Student: The target is bacterial acyl carrier protein: MDNIEQRVKKIVAEQLGVAEGDIKNESSFVNDLGADSLDTIELVMALEDEFGIEIPDEEAEKITTVQLAIDFAKSKAQG
The starting antibody Fv is: VH: QVQLVQSGAEVKKPGASVKVSCKASGYDFAYYAVHWVRQAPGQGLEWMGYIRPLYGSTKYNEKFRGKATMTSDTSASTAYMELSSLRSDDTAVYYCARRALRERREAYWGQGTTVTVSS VL: DIVMTQSPSTLSASVGDRVTITCKASQDVFSFRAWYQQKPGKAPKLLISDTSNLQSGVPSRFSGSGSGTEFTLTISSLQPDDFATYFCQQVHLMGMTFGQGTKLEIK

The two are predicted to dock like this:
């Protein structure tokens, strides 16, 4: 879903202060985009807001890349 | 520069309500949570909850569910917290706070609003 | 809720002493961990972010460390300006939790 992927990348760009064009699907929030632990916590909260979903703590801890965030958002949109 | 400026001190009687404001500047208000923290006299800090202004979503510490109501006005870059059915043990300093911007790496706190509840 | 247990609650010490304050979380969850200093009548001031990152303008005698459920603040040689109350903080997806505080008093 191009829409979900684009929405995730926009959220990531805004929350982490990076250019949207610099974000790759495989980008790690910490290792590639420079997020600290607070950034990643707030990023998950922004994703919950954008998609109207609840991300359980144990699943949120595993969302470490842009692709994982996209995959989670897609799974909740269908399910 | 990021600033959080809170409304002034309030003196209230038991059973009243109070609404504390927190005006933000220096950042894009809609995209970052505003947290509320209280500190009763001589006591530690207690997290009350947050609001994310973009969609108005909130999360409350269960202790304050039903006591506190958090809202925001994005056009005014202002967060609000209303406390209802005030009791004497609601006497405290109430802070708003937000996390650091990446480039600054500093936490930002309002100056605090003292709410005194006495008969 | 995740409980933060901070110890000691009161610490009496002299200028020049080395002190250590400890926080223990009730659960080992992914979290942001910080230390704050608070002086009477003022908002808390961030000293250490993300367990060990010293904030700009904070003297190098302050340090933080920890892993798992425990993390510590150490002041290697107390100065008069360091007598204050210290709070640990943990931020996680369920919210934010503070320790009860440690009042550091002059002996």
């Amino acid at each position: 879903m191009d829409n979900i992927e684009q929405r995730v990348k926009k959220i990531v760009a805004e929350q982490l202060g990076v250019a949207e064009g610099d974000i790759k699907n495989e980008s790690s929030f910490v290792n590639d985009l420079g997020a600290d632990s607070l950034d990643t916590i707030e990023l998950v909260m922004a994703l919950e807001d954008e998609f109207g979903i609840e991300i359980p703590d144990e699943e949120a801890e595993k969302i470490t890349t842009v692709q994982l965030a996209i995959d989670f958002a897609k799974s909740k949109a269908q399910g | 520069q990021v600033q959080l400026v809170q409304s002034g001190a309030e003196v209230k009687k038991p059973g009243a309500s109070v609404k504390v404001s927190c005006k933000a500047s220096g950042y894009d208000f809609a995209y970052y949570a505003v947290h509320w923290v209280r500190q009763a006299p001589g006591q530690g800090l207690e997290w009350m909850g947050y609001i994310r202004p973009l969609y108005g979503s909130t999360k409350y510490n269960e202790k304050f569910r039903g006591k506190a109501t958090m809202t925001s006005d994005t056009s005014a870059s202002t967060a609000y917290m209303e406390l209802s059915s005030l009791r004497s043990d609601d006497t405290a300093v109430y802070y708003c706070a937000r996390r650091a911007l990446r480039e600054r790496r500093e936490a930002y706190w309002g100056q605090g609003t003292t709410v005194t509840v006495s008969s | 809720d995740i409980v933060m247990t901070q110890s000691p609650s009161t610490l009496s010490a002299s200028v020049g002493d080395r002190v250590t304050i400890t926080c223990k979380a009730s659960q080992d969850v992914f979290s942001f961990r910080a230390w704050y200093q608070q002086k009477p009548g003022k908002a808390p001031k961030l000293l250490i972010s993300d367990t060990s990152n010293l904030q700009s303008g904070v003297p190098s005698r302050f340090s933080g460390s920890g892993s798992g459920t425990e993390f510590t603040l150490t002041i290697s040689s107390l100065q008069p300006d360091d007598f204050a109350t210290y709070f640990c903080q943990q931020v996680h997806l369920m919210g934010m939790t503070f320790g009860q505080g440690t009042k550091l008093e002059i002996k």

Tutor: All the structures and changes in binding here are predictions, not measurements.

Student: Numbering each chain sequentially, what comes of heavy-chain serine 57 to asparagine with light-chain methionine 96 to aspartate?

Tutor: This mutant ranks higher, and both swaps stay. Ser57 hydrogen-bonds to the target's Asp49; Asn57 rests against it instead, while heavy-chain Tyr50 picks up a hydrogen bond to it. Light-chain position 96 has no lasting target contact either way.

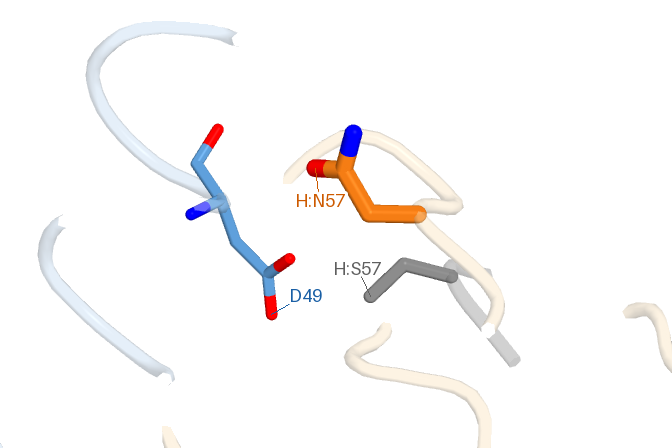
Heavy-chain serine 57 (gray) to asparagine (orange), beside target Asp49 (blue). Only one of the repeated predictions is pictured each time, with dashes for its possible hydrogen bonds; only those that persist from model to model count as bonds in the text.

Student: What about heavy-chain tyrosine 50 to phenylalanine with light-chain leucine 93 to valine?

Tutor: It ranks lower, so neither stays. Phenylalanine lacks the hydroxyl Tyr50 offers target Asp49, and valine is shorter than the leucine touching target Val44. Either could matter, but the mutant cannot be placed reliably on the target.

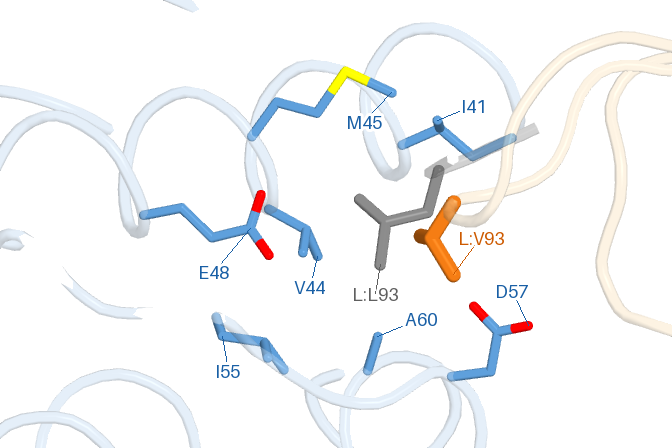
Light-chain leucine 93 to valine, near target Ile41, Val44 and Asp57.

Student: And heavy-chain arginine 102 to histidine?

Tutor: That ranks higher and is kept. Arginine hydrogen-bonds to the target's backbone at Leu16, Leu33 and Gly34. Histidine retains only the bond from its own backbone to target Asp39, so the contacts don't explain the gain.

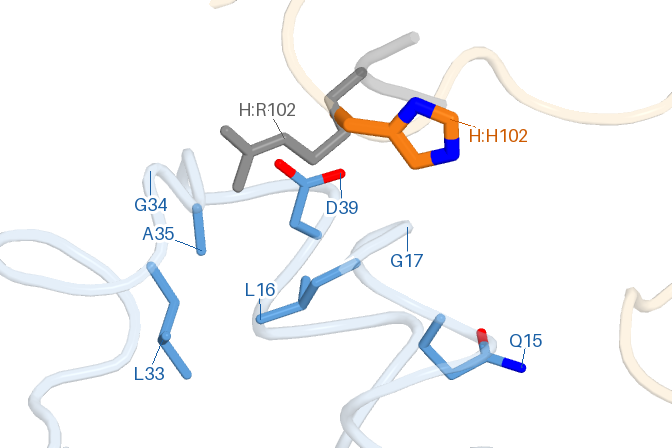
Heavy-chain arginine 102 to histidine, near target Leu16, Leu33, Gly34 and Asp39.

Student: How does heavy-chain leucine 101 to histidine fare with light-chain phenylalanine 32 to tyrosine?

Tutor: It ranks higher, becoming the best design so far. His101 gives up leucine's contact with target Glu42, while Tyr32, like phenylalanine, lies against target Ser37 and Leu38. More polar side chains may suit this acidic surface, but neither swap can be credited alone.

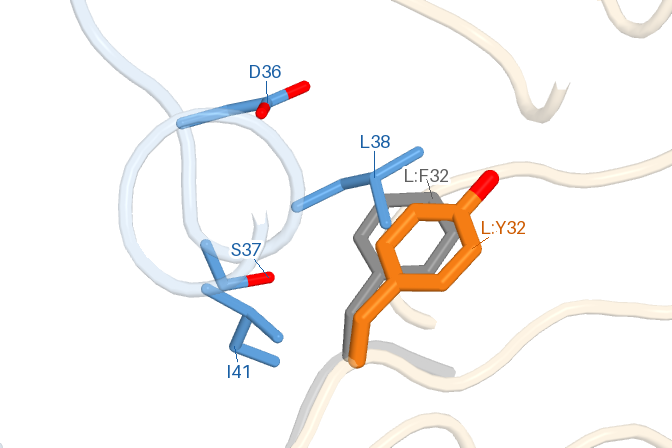
Light-chain phenylalanine 32 to tyrosine, near target Ser37 and Leu38.

Student: Suppose we change heavy-chain asparagine 57 to serine?

Tutor: The mutant ranks lower, so Asn57 remains. In this design asparagine both leans on target Asp49 and hydrogen-bonds to its backbone, whereas serine offers only a hydrogen bond. The longer amide probably fits more closely.

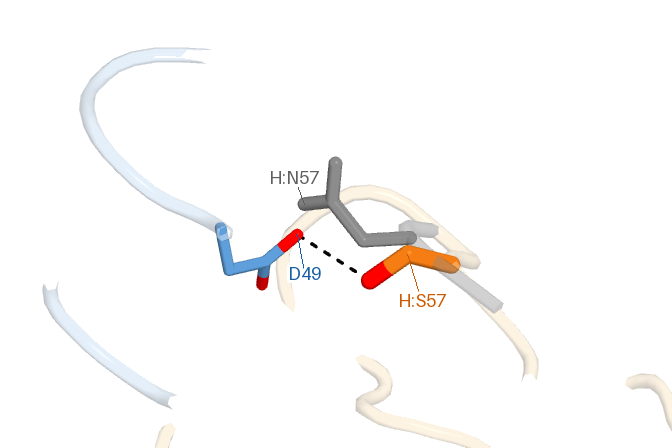
Heavy-chain asparagine 57 to serine, beside target Asp49.

Student: What does heavy-chain arginine 52 to methionine do?

Tutor: It ranks lower. Arginine forms salt bridges with target Glu42 and Asp49 and lies along Ala46 and Asp49. Methionine preserves the packing but is uncharged, so the missing bridges are the likely cost.

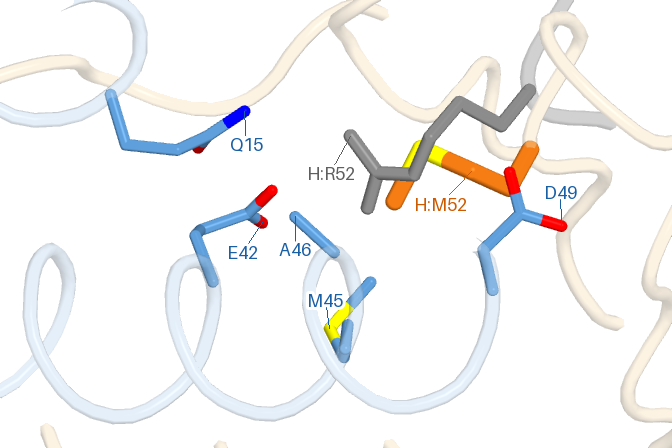
Heavy-chain arginine 52 to methionine, near target Glu42, Ala46 and Asp49.

Student: And heavy-chain arginine 52 to lysine?

Tutor: Lysine ranks far lower than arginine. It still pairs with target Asp49 but loses the Glu42 bridge and the packing. Since methionine suffers less, shape seems to matter here as well as charge.

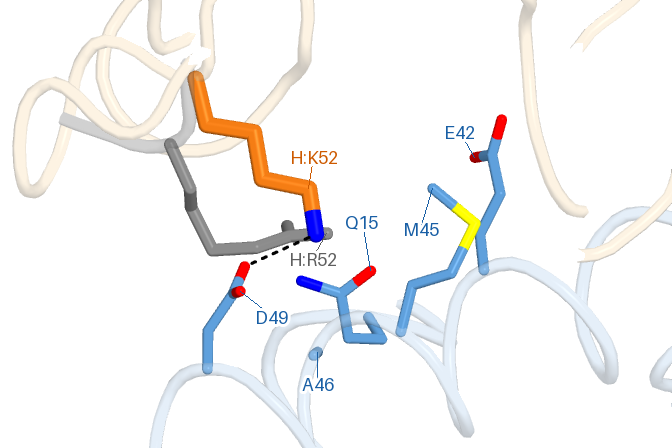
Heavy-chain arginine 52 to lysine, near target Glu42, Ala46 and Asp49.

Student: What of heavy-chain histidine 101 to tyrosine plus light-chain phenylalanine 30 to asparagine?

Tutor: Together they rank far lower. Phe30 covers target Ser37, Thr40, Ile41 and Glu61, while Asn30 only grazes Glu61. Tyr101 brushes target Asp39, where histidine has no stable contact. Losing the phenyl ring is a plausible cause, though the swaps aren't separated.

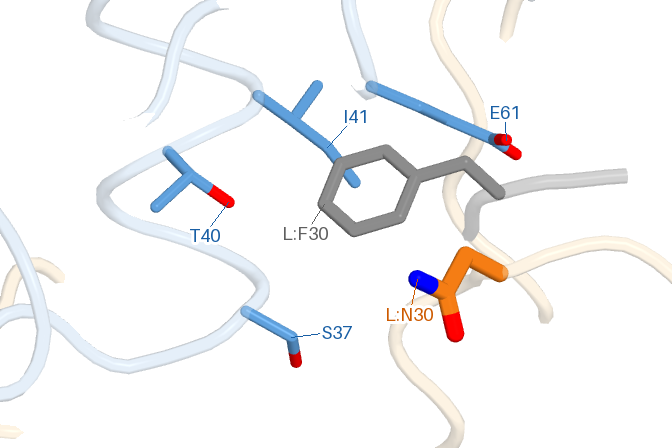
Light-chain phenylalanine 30 to asparagine, near target Ser37, Thr40, Ile41 and Glu61.

Student: How about light-chain valine 91 to tryptophan?

Tutor: This one ranks far lower. Valine nestles against the target's hydrophobic Leu38 and Ile41. Tryptophan may be too bulky there, though no dependable model of the complex shows it.

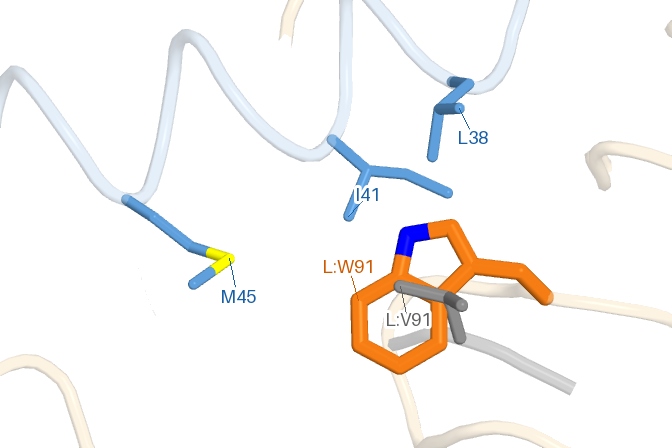
Light-chain valine 91 to tryptophan, near target Leu38, Ile41 and Met45.

Student: And heavy-chain asparagine 57 to lysine with light-chain phenylalanine 30 to asparagine?

Tutor: The pair ranks lower than the best design so far. Lys57 stays against target Asp49 and trades the bond to its backbone for a salt bridge with Glu48, while Asn30 again scarcely reaches target Glu61. The new bridge apparently cannot cover the losses.

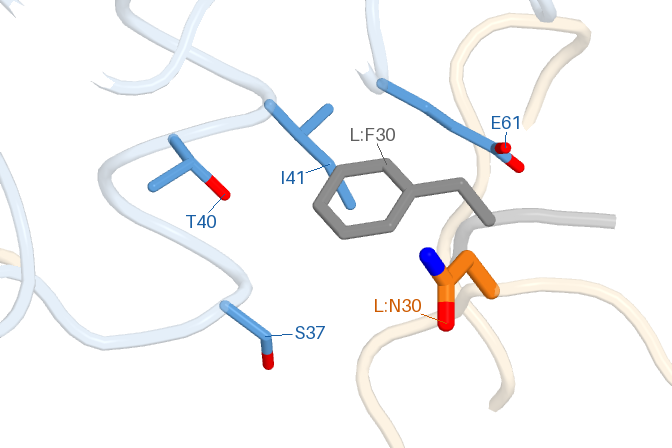
Light-chain phenylalanine 30 to asparagine, with target Thr40, Ile41 and Glu61 nearby.

Student: What happens with heavy-chain arginine 52 to phenylalanine?

Tutor: It ranks far lower. The ring touches target Ala46 but loses both salt bridges and the packing against Asp49. A rigid, neutral group seems a poor substitute for a long, charged one.

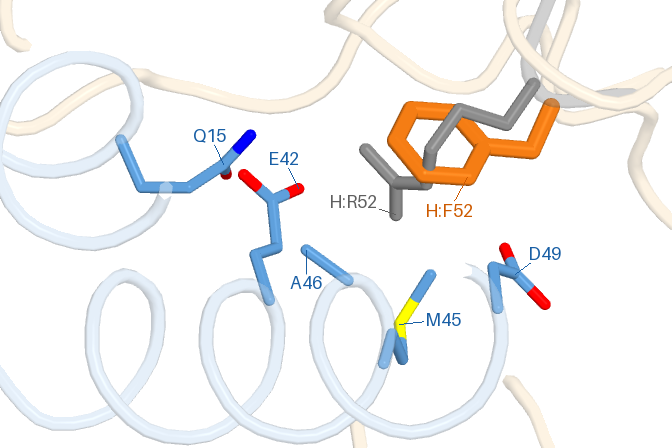
Heavy-chain arginine 52 to phenylalanine, near target Glu42, Ala46 and Asp49.

Student: And heavy-chain tyrosine 31 to tryptophan?

Tutor: The two rank about level, so tyrosine stays. Both rings lie on target Lys10 and Glu14, and both backbones hydrogen-bond to target Gln15. Tryptophan also reaches target Ile11, without evident benefit.

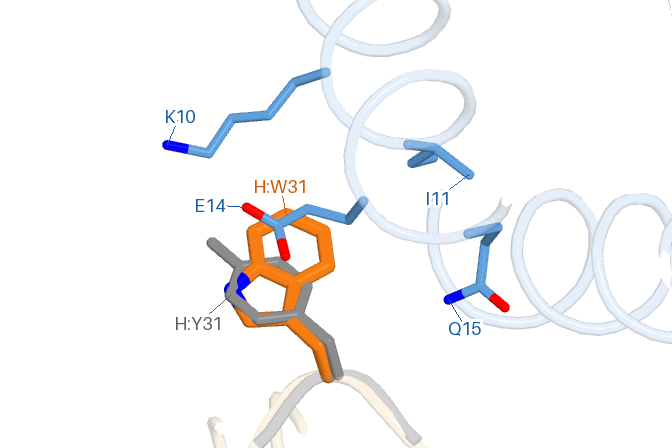
Heavy-chain tyrosine 31 to tryptophan, near target Lys10, Ile11, Glu14 and Gln15.

Student: What about its neighbour, heavy-chain tyrosine 32 to histidine?

Tutor: Histidine ranks higher and is carried forward. It keeps the hydrogen bond to target Glu14's backbone and adds contact with Gln15. Elsewhere, heavy-chain His35 gains a hydrogen bond to target Glu42, and light-chain Asp50 to target Ser37's backbone. The smaller ring may let the surfaces settle together.

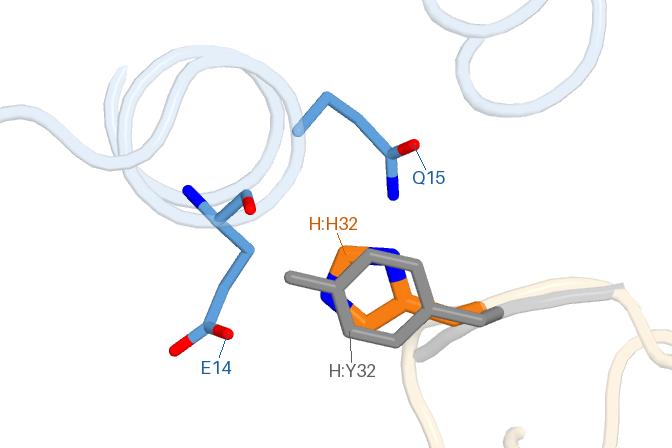
Heavy-chain tyrosine 32 to histidine, beside target Glu14 and Gln15.

Student: Where does heavy-chain histidine 35 to lysine rank?

Tutor: Far lower. The hydrogen bond to target Glu42 disappears, and lysine merely skims that residue and Leu38. Heavy-chain Tyr50 and His102 also lose their bonds to target Asp49 and Asp39, respectively. Placement appears to count for more than added positive charge.

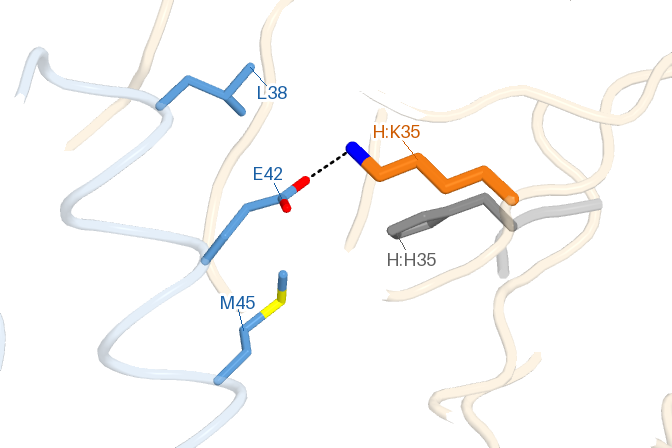
Heavy-chain histidine 35 to lysine, near target Leu38, Glu42 and Met45.

Student: And heavy-chain tyrosine 31 to glutamate with light-chain serine 31 to tyrosine?

Tutor: That mutant ranks far lower. Glutamate loses the ring's contacts with target Lys10 and Ile11 and sits against Glu14, where like charges may repel. Light-chain position 31 hardly meets target Ser37 and Ile41 with either residue. Glutamate is the likelier cause, but it isn't isolated.

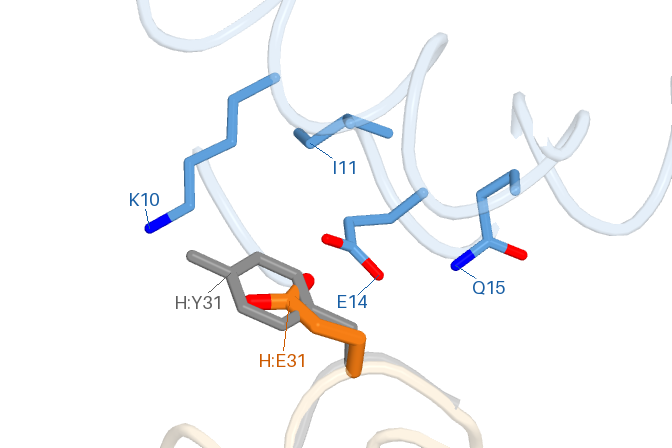
Heavy-chain tyrosine 31 to glutamate, near target Lys10, Ile11 and Glu14.

Student: What follows from heavy-chain arginine 99 to glutamine?

Tutor: A lower rank. Glutamine still touches target Leu38 but loses arginine's salt bridge with Glu42, suggesting that the charge is useful here.

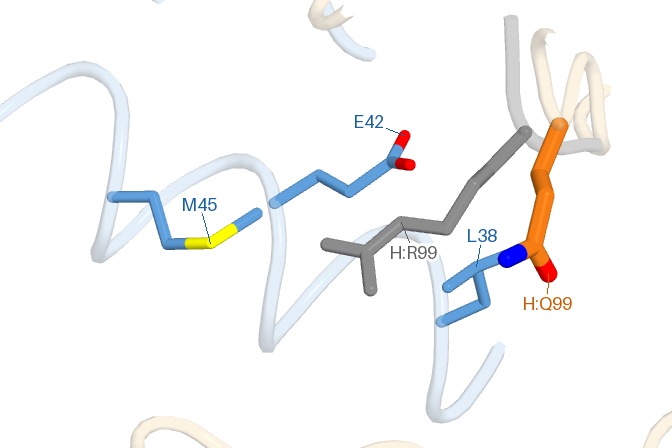
Heavy-chain arginine 99 to glutamine, near target Leu38 and Glu42.

Student: And light-chain leucine 93 to serine?

Tutor: Serine ranks lower. It exchanges leucine's hydrophobic contact with target Val44 for hydrogen bonding to target Asp57, which may be worth less because water competes for such bonds.

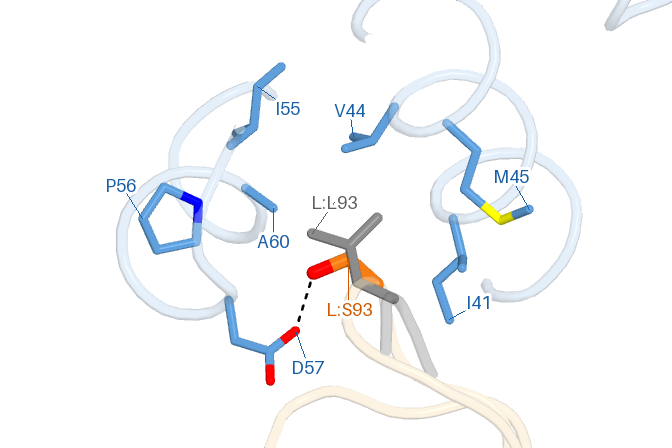
Light-chain leucine 93 to serine, near target Val44 and Asp57.

Student: Which design is best overall?

Tutor: The one carrying heavy-chain His32, Asn57, His101 and His102 with light-chain Tyr32 and Asp96. It ranks far higher than the start, and its interface is predicted with confidence: VH: QVQLVQSGAEVKKPGASVKVSCKASGYDFAYHAVHWVRQAPGQGLEWMGYIRPLYGNTKYNEKFRGKATMTSDTSASTAYMELSSLRSDDTAVYYCARRAHHERREAYWGQGTTVTVSS VL: DIVMTQSPSTLSASVGDRVTITCKASQDVFSYRAWYQQKPGKAPKLLISDTSNLQSGVPSRFSGSGSGTEFTLTISSLQPDDFATYFCQQVHLMGDTFGQGTKLEIK

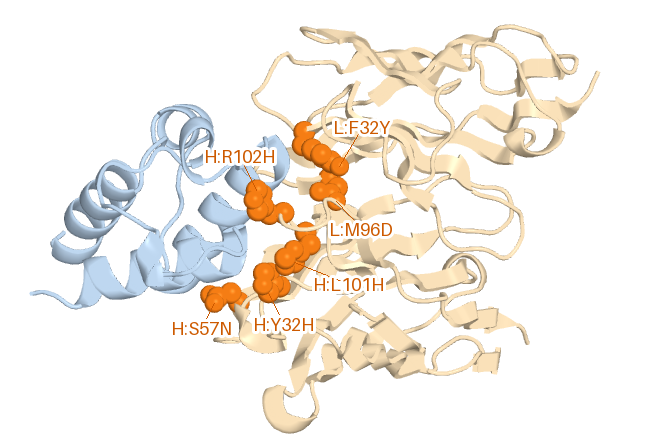
The final complex, with the target pale blue, the binder pale orange and the changed side chains as orange spheres.

Student: So what does this target want from a binder?

Tutor: The predictions favor well-placed partners for its acidic residues: heavy-chain Arg99 and His35 at target Glu42, and heavy-chain Arg52, Tyr50 and Asn57 at target Asp49. Around target Glu14 and Gln15, they favor a large aromatic at heavy-chain 31 and histidine at 32. Histidine is also preferred at heavy-chain 102, near target Asp39, for unclear reasons.

The target's hydrophobic Leu38, Ile41 and Val44 are best met by light-chain rings at 30 and 32, a compact valine at 91 and leucine at 93, though some of that evidence comes from paired swaps.

The predictions argue against lysine as a stand-in at heavy-chain 35 or 52, neutralizing heavy-chain Arg52 or Arg99, crowding light-chain 91, trading hydrophobic contacts for small polar side chains and, probably, placing an acid beside target Glu14.